# Side-chain swaps in a nanobody against (3R)-hydroxymyristoyl-ACP dehydratase

The starting design was a 115-residue nanobody (VHH) that lay across several strands and adjoining loops of its target, the (3R)-hydroxymyristoyl-ACP dehydratase of Enhygromyxa salina.

Target sequence: MPTKRVAPASGPALDQPLPPVAELLPHEPPMILIDELVEWSPTRSLVRAEVRASGPFTLTGELPGEVGGQVPATVLLEYMAQAIAAAEGMRGRGEARAPGLLLGTRELELDTPAIAVGDTLEIRVEHSFSDPDSGLACYDCEVHGSGQRLAAARVNVMLAPELPQRVKGGLNS

Starting design: QVQLQESGGGLVQPGGSLRLSCAASGSISGIFAMGWYRQPPGKQREWVATIDDGGITRYADSVKGRFAISRDNAKNTVYLQMNDLKPEDTAVYYCNAFDDGGMSWGQGTQVTVSS

Modelled complex:
Amino acid sequence: MPTKRVAPASGPALDQPLPPVAELLPHEPPMILIDELVEWSPTRSLVRAEVRASGPFTLTGELPGEVGGQVPATVLLEYMAQAIAAAEGMRGRGEARAPGLLLGTRELELDTPAIAVGDTLEIRVEHSFSDPDSGLACYDCEVHGSGQRLAAARVNVMLAPELPQRVKGGLNS
Amino acid sequence: QVQLQESGGGLVQPGGSLRLSCAASGSISGIFAMGWYRQPPGKQREWVATIDDGGITRYADSVKGRFAISRDNAKNTVYLQMNDLKPEDTAVYYCNAFDDGGMSWGQGTQVTVSS
């Protein structure tokens, strides 16, 4: 009976595909905005997303001054937050971490007022700091589309085991 | 610059209680979370509890059910209520704050649990 080799990999295996983002995120559809974790390393990640017509933040054109099929650029912060969550899921053995919270941003730069349905986004995240005990983390993020930068921010999060509103006392009743 | 000032440490018997306070001042608008670490004698500093600006709390397993972190936003102050204290809770307790520049630390307050 051959003994299984139990040598832990010192880094990600080069031939292993990256997991689907749904396995790396605590979110549920339709709140999942990102499509694919394209590249991952301990210090950098690249995420791709297409802006969808049915997205929760897509404007319908029903209000005065509203242009249907657009998403306000401030929503790019949620794209960044989901990209961070995917990168942190990879850091945690390729599994979703507990739901996290966006604590805030500094140095937010929005280079456009909006993005449009059908736009393809590249979300680039660079790990700056993590405290695994408290769940605090900081990332430098950029969003690119059509060959140009659309947004940049330094993003601070707290990666918690569960969101308090999703922990139901009903499990005990 | 963020300045953090702890208070409330002291000598207490096992089973007793103490309440630590940490007041933040200076450039505090960027603070997203505050918390407590402790350094037991001869050991490395260890995390105790964290609270964010929305009131979400987290605790180390060793203090769950005995310690409670809370905050008063009007005073920019975070509290650590420590109940059912044990000799292993003896440590210097450090307040910390997280902002865009990383983590800032207070000077520490001594808690001694001894019969």

All structures and effects on binding came from computational prediction of the interface, and none was measured. Residues are numbered sequentially along each chain, without an antibody numbering scheme.

In the binder's CDR1, F32 rested on target N156 and A33 on target L136. In CDR2, D52 met target L103, I56 met target M158, and R58 hydrogen-bonded to the target backbone. CDR3 placed F98 and M103 against target F129. From the framework, Y37 hydrogen-bonded to target D131, while W47 covered target D133 and S134.

Each trial applied swaps to the template, meaning the best binder design up to that point.

## 1. F32T and T50F

Binder F32 had rested on target N156, while T50 only grazed target S134 and M158. With F32T and T50F, the design was predicted to bind far worse than the template. No reliable pose emerged. Lost aromatic surface at position 32 or crowding at position 50 could have been responsible.

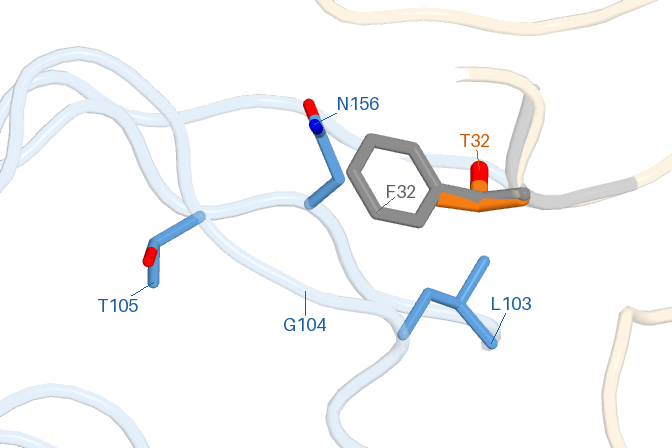
F32T overlaid on the template pose near target L103, G104 and N156, with the old side chain gray, the new one orange and target residues blue. These views use one predicted model apiece and draw its polar contacts as dashes; only those that persist from model to model count as bonds in the text.

## 2. D53M and R58Y

D53M changed a CDR2 residue with no consistent target contact. R58Y replaced the arginine that bonded to the backbone of target S134 and L159 and lay along M158, A160 and P161. The variant scored below the template and could not be placed with confidence. Tyrosine probably could not reproduce the reach and multiple hydrogen-bond donors of arginine.

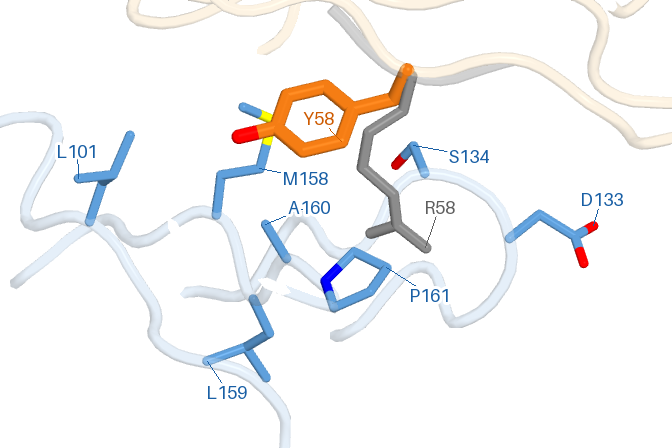
R58Y overlaid on the template pose, with target S134, M158, L159 and P161.

## 3. F32L and R58S

F32L removed the ring beside target N156, and R58S shortened the side chain that reached the backbone of target S134 and L159. The pair was computed to be strongly unfavorable. Its binding geometry was uncertain, but serine was probably too short to bridge those backbone groups, and leucine offered less flat surface than phenylalanine.

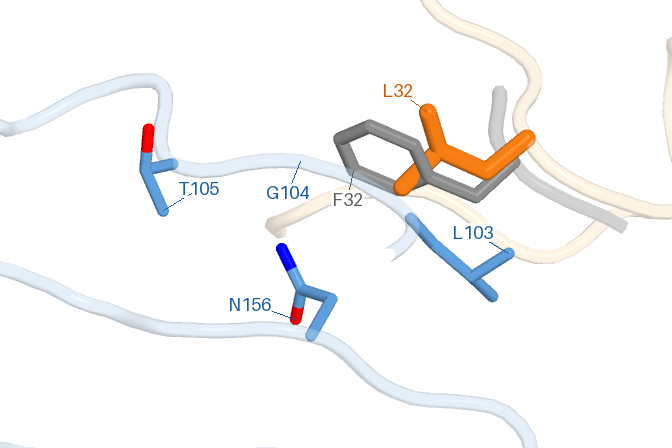
F32L beside target L103, G104, T105 and N156.

## 4. F32Y and D100E

F32Y added a hydroxyl to the ring on target N156. In CDR3, D100E lengthened an acid that lightly brushed target R106, R154 and N156. A much weaker binder was expected, and no dependable pose was found. Both swaps were conservative, which suggested little room for extra atoms around target N156.

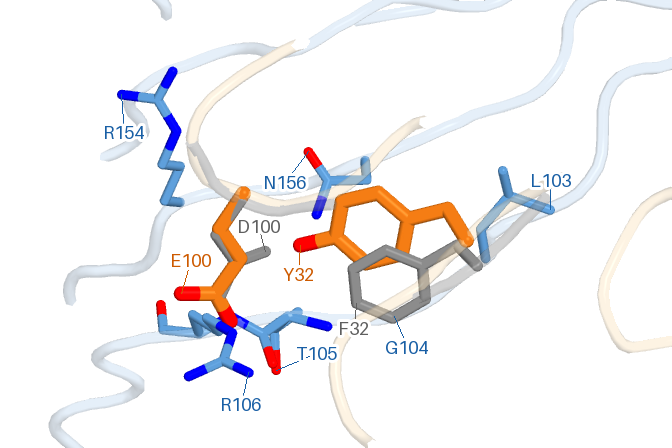
F32Y and D100E overlaid on the template pose, with target R106, R154 and N156.

## 5. A33E and D100L

Binder A33 had touched target L136, and D100 had skimmed target R106, R154 and N156. Swapping in A33E and D100L gave a design that scored far below the template. Its contacts could not be established. Plausibly, glutamate brought charge against a hydrophobic leucine, while D100L withdrew charge from a basic patch that suited it.

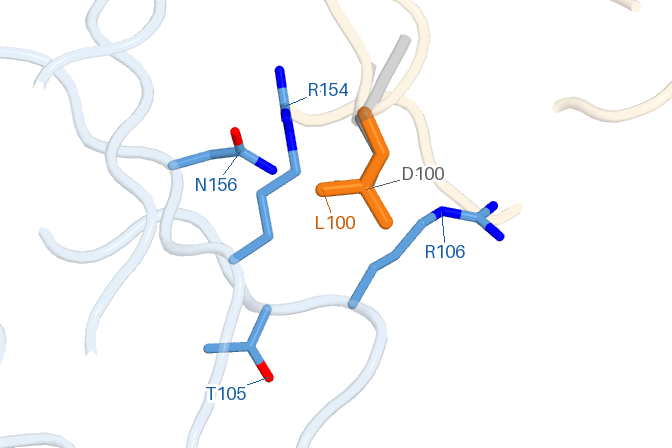
D100L overlaid on the template pose near target T105, R106, R154 and N156.

## 6. F32L and F98G

This trial combined F32L, next to target N156, with F98G, at the CDR3 ring lying on target F129 and L136. The variant was predicted to bind much worse and had no convincing placement. Glycine would have left that hydrophobic patch uncovered and may also have loosened the loop.

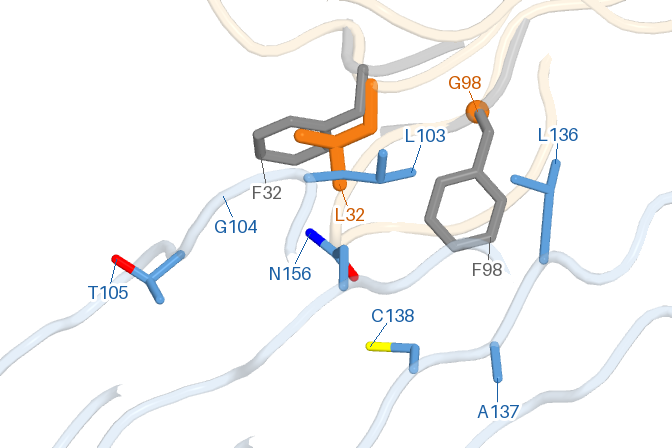
F32L and F98G overlaid on the template pose, with target L103, L136 and N156.

## 7. A33I and D52F

A33I enlarged the residue against target L136, and D52F enlarged the one against target L103. Together they were computed to be highly unfavorable. The pose was unresolved. Although both new side chains matched their hydrophobic neighbours in chemistry, one or both may have been too bulky for the space.

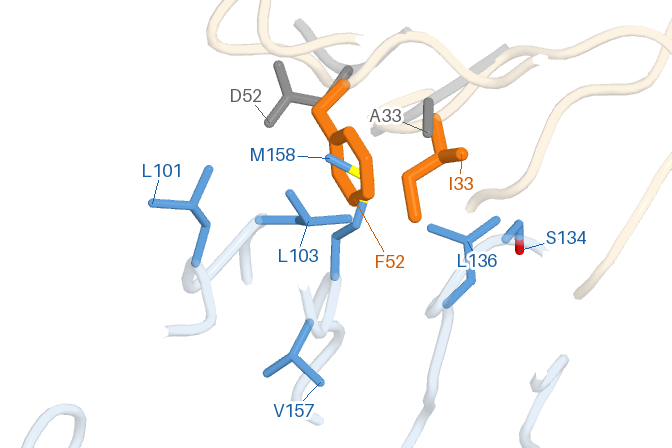
D52F and A33I overlaid on the template pose, with target L103, L136 and M158.

## 8. F32Y and I56D

F32Y, beside target N156, was paired with I56D, at the CDR2 residue leaning on target M158. The result was expected to be a weaker binder than the template. No trustworthy contacts were available, though aspartate seemed a poor partner for methionine, since shielding a charge from water is costly.

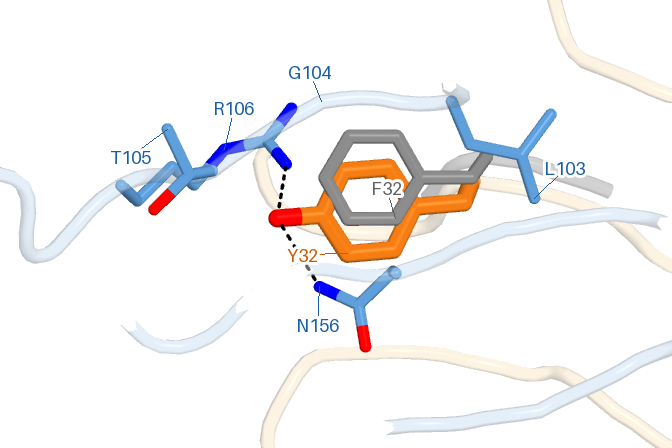
F32Y near target L103, G104, T105, R106 and N156.

## 9. F98I and D100I

Both swaps lay in CDR3: F98I at the contact with target F129 and L136, and D100I at the fringe of target R106, R154 and N156. The design scored below the template, with no well-defined pose. Branched isoleucine may have fitted less well than a flat ring, or the acid may have been missed near the target arginines.

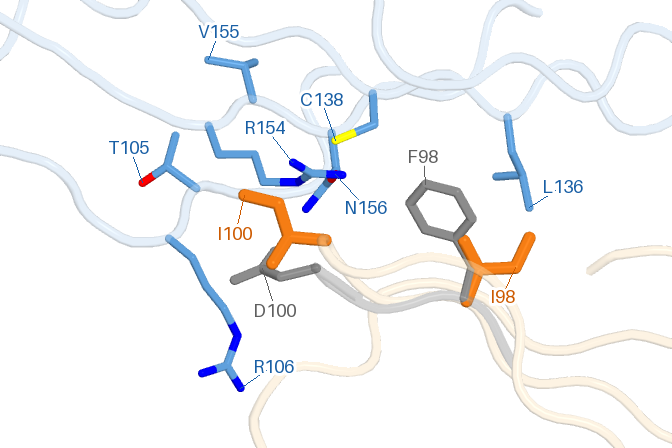
F98I and D100I overlaid on the template pose, with target R106, L136, R154 and N156.

## 10. S29T and T50S

S29T added a methyl group to a CDR1 residue in marginal contact with target R106. T50S took one from a residue just reaching target S134 and M158. Binding was predicted to be worse, and the binder's position became uncertain. Such faint original contacts did not explain the loss.

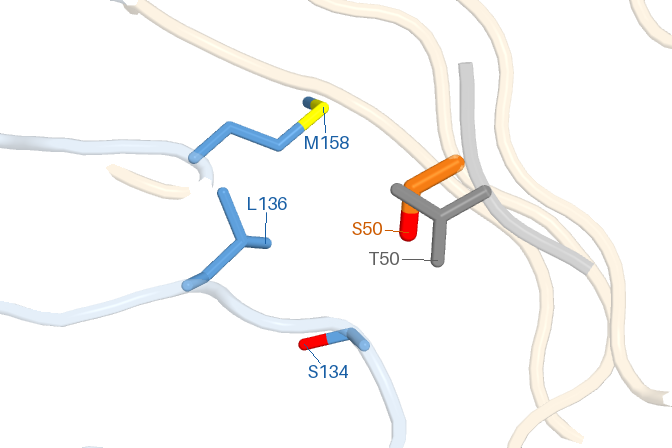
T50S beside target S134, L136 and M158.

## 11. I56Y and M103F

I56Y and M103F put aromatic rings where binder I56 had touched target M158 and binder M103 had touched target F129. This design scored above the template and replaced it.

The pose shifted. Y56 kept target M158 and also reached target L102 and P164, while binder F103 settled against target D131 and L136. Elsewhere, F32 gained target V157 and M158, and F98 gained target A137. The broader rings probably covered this largely hydrophobic surface more fully, although neither swap could be credited alone.

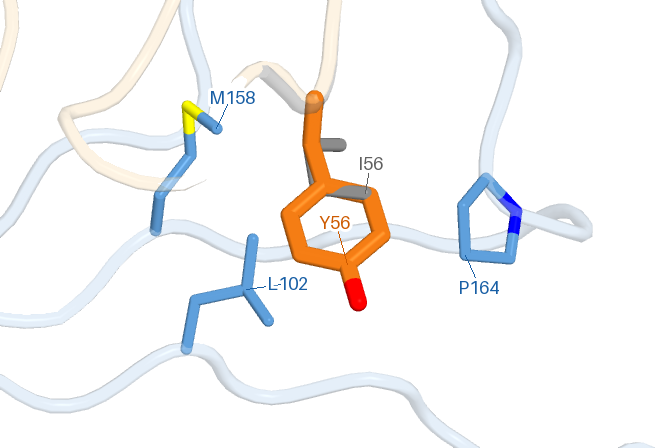
I56Y with target L102, M158 and P164, the earlier binder overlaid on the variant's pose.

## 12. I28T and D53N

Neither I28 in CDR1 nor D53 in CDR2 had a persistent contact with the target. The swaps I28T and D53N were computed to be favorable, and both were carried forward.

The new residues made no lasting contact either. Binder D52 and F98 each gained target L103, while F32 lost target L136, V157 and M158. An indirect effect on loop shape was possible, but the contacts gave no clear explanation.

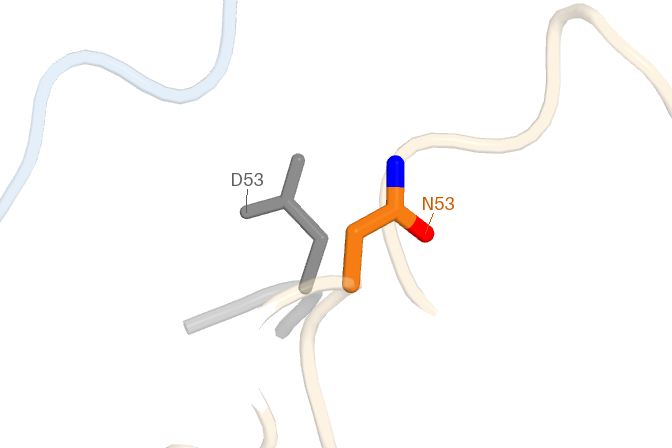
D53N, with no target residue near enough to be drawn.

## 13. F98I and G101Q

F98I altered the ring now seated among target L103, F129, L136 and N156. G101Q added a side chain where the CDR3 backbone hydrogen-bonded to target N156. The variant was expected to be a far weaker binder, and it lacked a credible pose. Isoleucine may have underfilled the ring's site, and glutamine may have disfavored a backbone shape open to glycine.

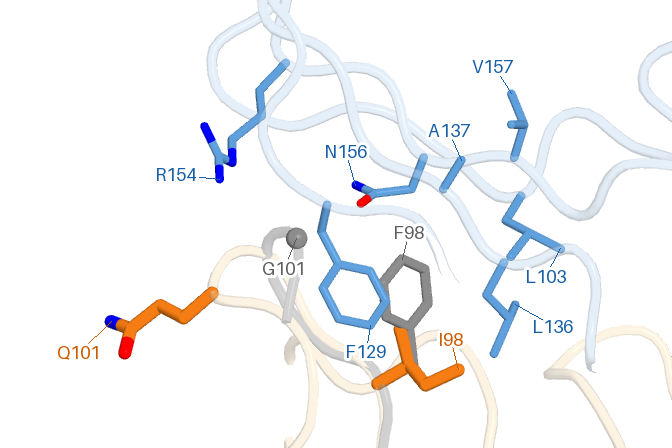
F98I and G101Q overlaid on the template pose, with target L103, F129, L136 and N156.

## 14. Y56R and F98Y

Y56R replaced the ring then lying on target L101 and M158, and F98Y added a hydroxyl amid target L103, F129, L136 and N156. The design scored far below the template.

In a shifted pose, R56 retained only target L101. Y98 hydrogen-bonded to target D131 and S134 and kept target F129 and L136, but lost L103 and N156. Binder F32 moved from target G104 toward F129 and L136, and binder F103 lost target L136. The new hydrogen bonds apparently did not make up for the rearranged packing.

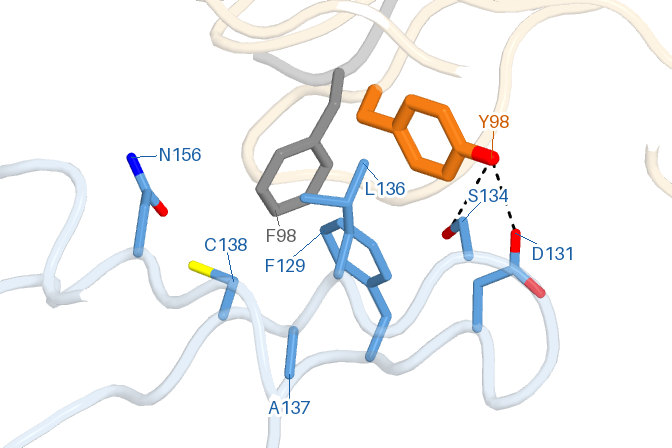
F98Y among target F129, D131, S134 and L136.

## 15. F32G and Y56R

F32G removed the side chain covering target L103, G104 and N156, and Y56R changed the contact with target L101 and M158. The pair was computed to be unfavorable. G32 made no stable contact, and R56 held only target M158. Reduced aromatic packing at either site or both was the likely cause.

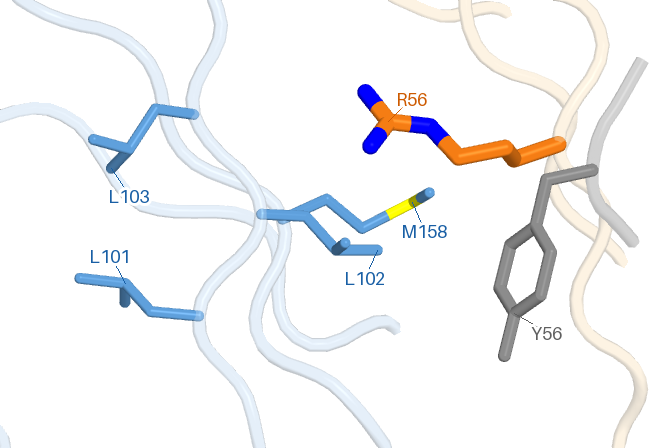
Y56R beside target L101, L102, L103 and M158.

## 16. Y56R and F98S

Here Y56R, facing target L101 and M158, accompanied F98S, facing target L103, F129, L136 and N156. The design was predicted to bind far worse and could not be positioned reliably. The loss exceeded that with Y56R and F32G, suggesting that the ring at binder position 98 mattered more than the one at 32.

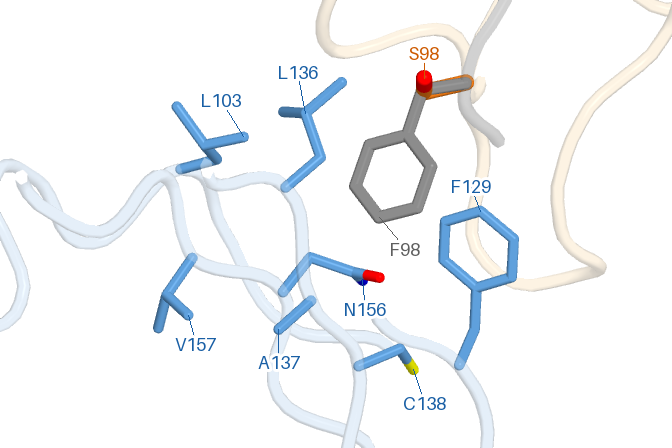
F98S overlaid on the template pose, with target L103, F129, L136 and N156.

## 17. R58F and F98S

Binder R58 had bonded to the backbone of target S134 and rested on M158 and P161, while F98 had contacted target L103, F129, L136 and N156. With R58F and F98S, a much weaker binder was expected.

The binder moved, bringing F58 against target L101, M158 and P164 without the backbone bond. S98 scarcely reached target F129 and L136. In addition, A33 lost target L136, and Y56 traded target M158 for R166. Removing a polar and a hydrophobic anchor together probably let the binder slide.

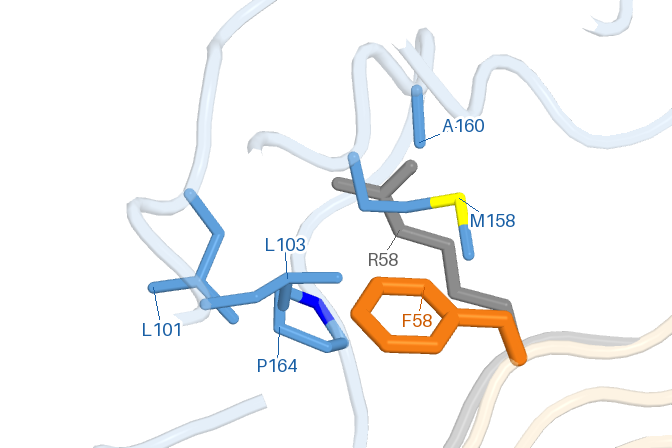
R58F with target L101, M158 and P164, the earlier binder overlaid on the variant's pose.

## 18. D52A and G102Q

D52A trimmed a CDR2 acid pressed against target L103 and M158, and G102Q extended a CDR3 residue that grazed target F129. The variant was predicted to bind better and became the template.

A52 only brushed target L101, L103 and M158, and Q102 had no regular target partner. Binder D100 gained a contact with target R154. Taking a charge away from a hydrophobic patch may have helped, but an effect of glutamine on CDR3 shape could not be excluded.

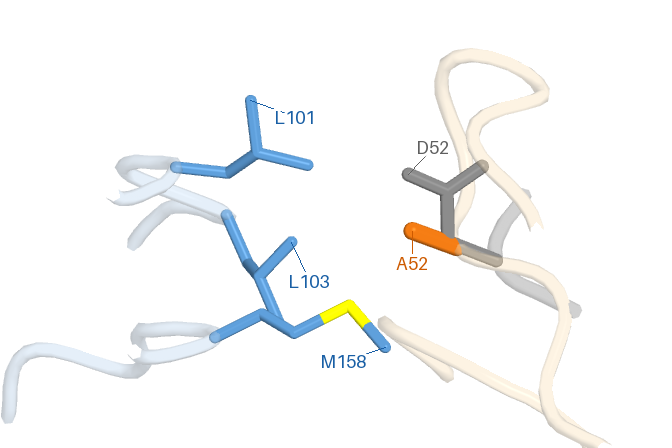
D52A beside target L101, L103 and M158.

## The final design and what the predictions favored

The best design came from trial 18 and carried I28T, D52A, D53N, I56Y, G102Q and M103F. It was predicted to bind far better than the starting design, with a confidently modelled interface.

Final design: QVQLQESGGGLVQPGGSLRLSCAASGSTSGIFAMGWYRQPPGKQREWVATIANGGYTRYADSVKGRFAISRDNAKNTVYLQMNDLKPEDTAVYYCNAFDDGQFSWGQGTQVTVSS

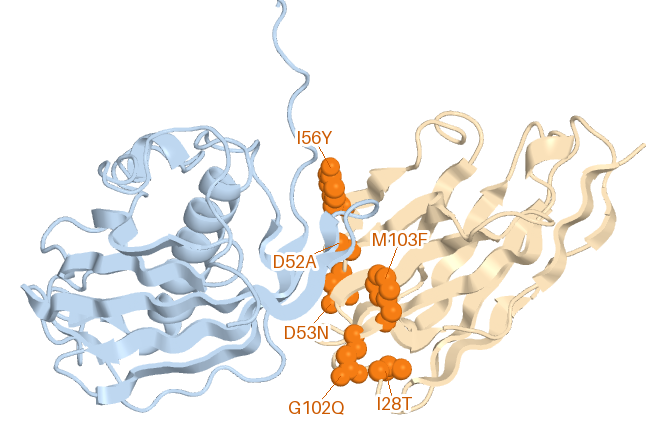
The whole final complex, with the target pale blue, the binder pale orange and side chains that differ from the start as orange spheres.

The predictions favored aromatic side chains over the target's hydrophobic strands. Binder F98 was central, touching target L103, F129, L136, A137 and N156, while F32 covered target L103, G104, T105 and N156. Every variant that replaced either phenylalanine scored lower, even with tyrosine. Y56 on target L101 and M158, and binder F103 on target F129, D131 and L136, extended this cover.

Polar contacts surrounded those rings. Binder R58 bonded to the backbone of target S134 and L159, and Y37 bonded to target D131, next to W47 on the target's D133–S134 loop. Acidic CDR3 residues faced the basic patch: D99 formed a salt bridge with target R106, and D100 lay against target R106 and R154. Both D100 and the backbone of binder G101 hydrogen-bonded to target N156.

The favored design had compact residues at binder positions 33, 50 and 52: alanine, threonine and alanine. The predictions argued against bulk at those sites, charge at 33 or 56, and replacement of R58, D100 or G101. Because all swaps came in pairs, each of these single-position preferences remained an inference.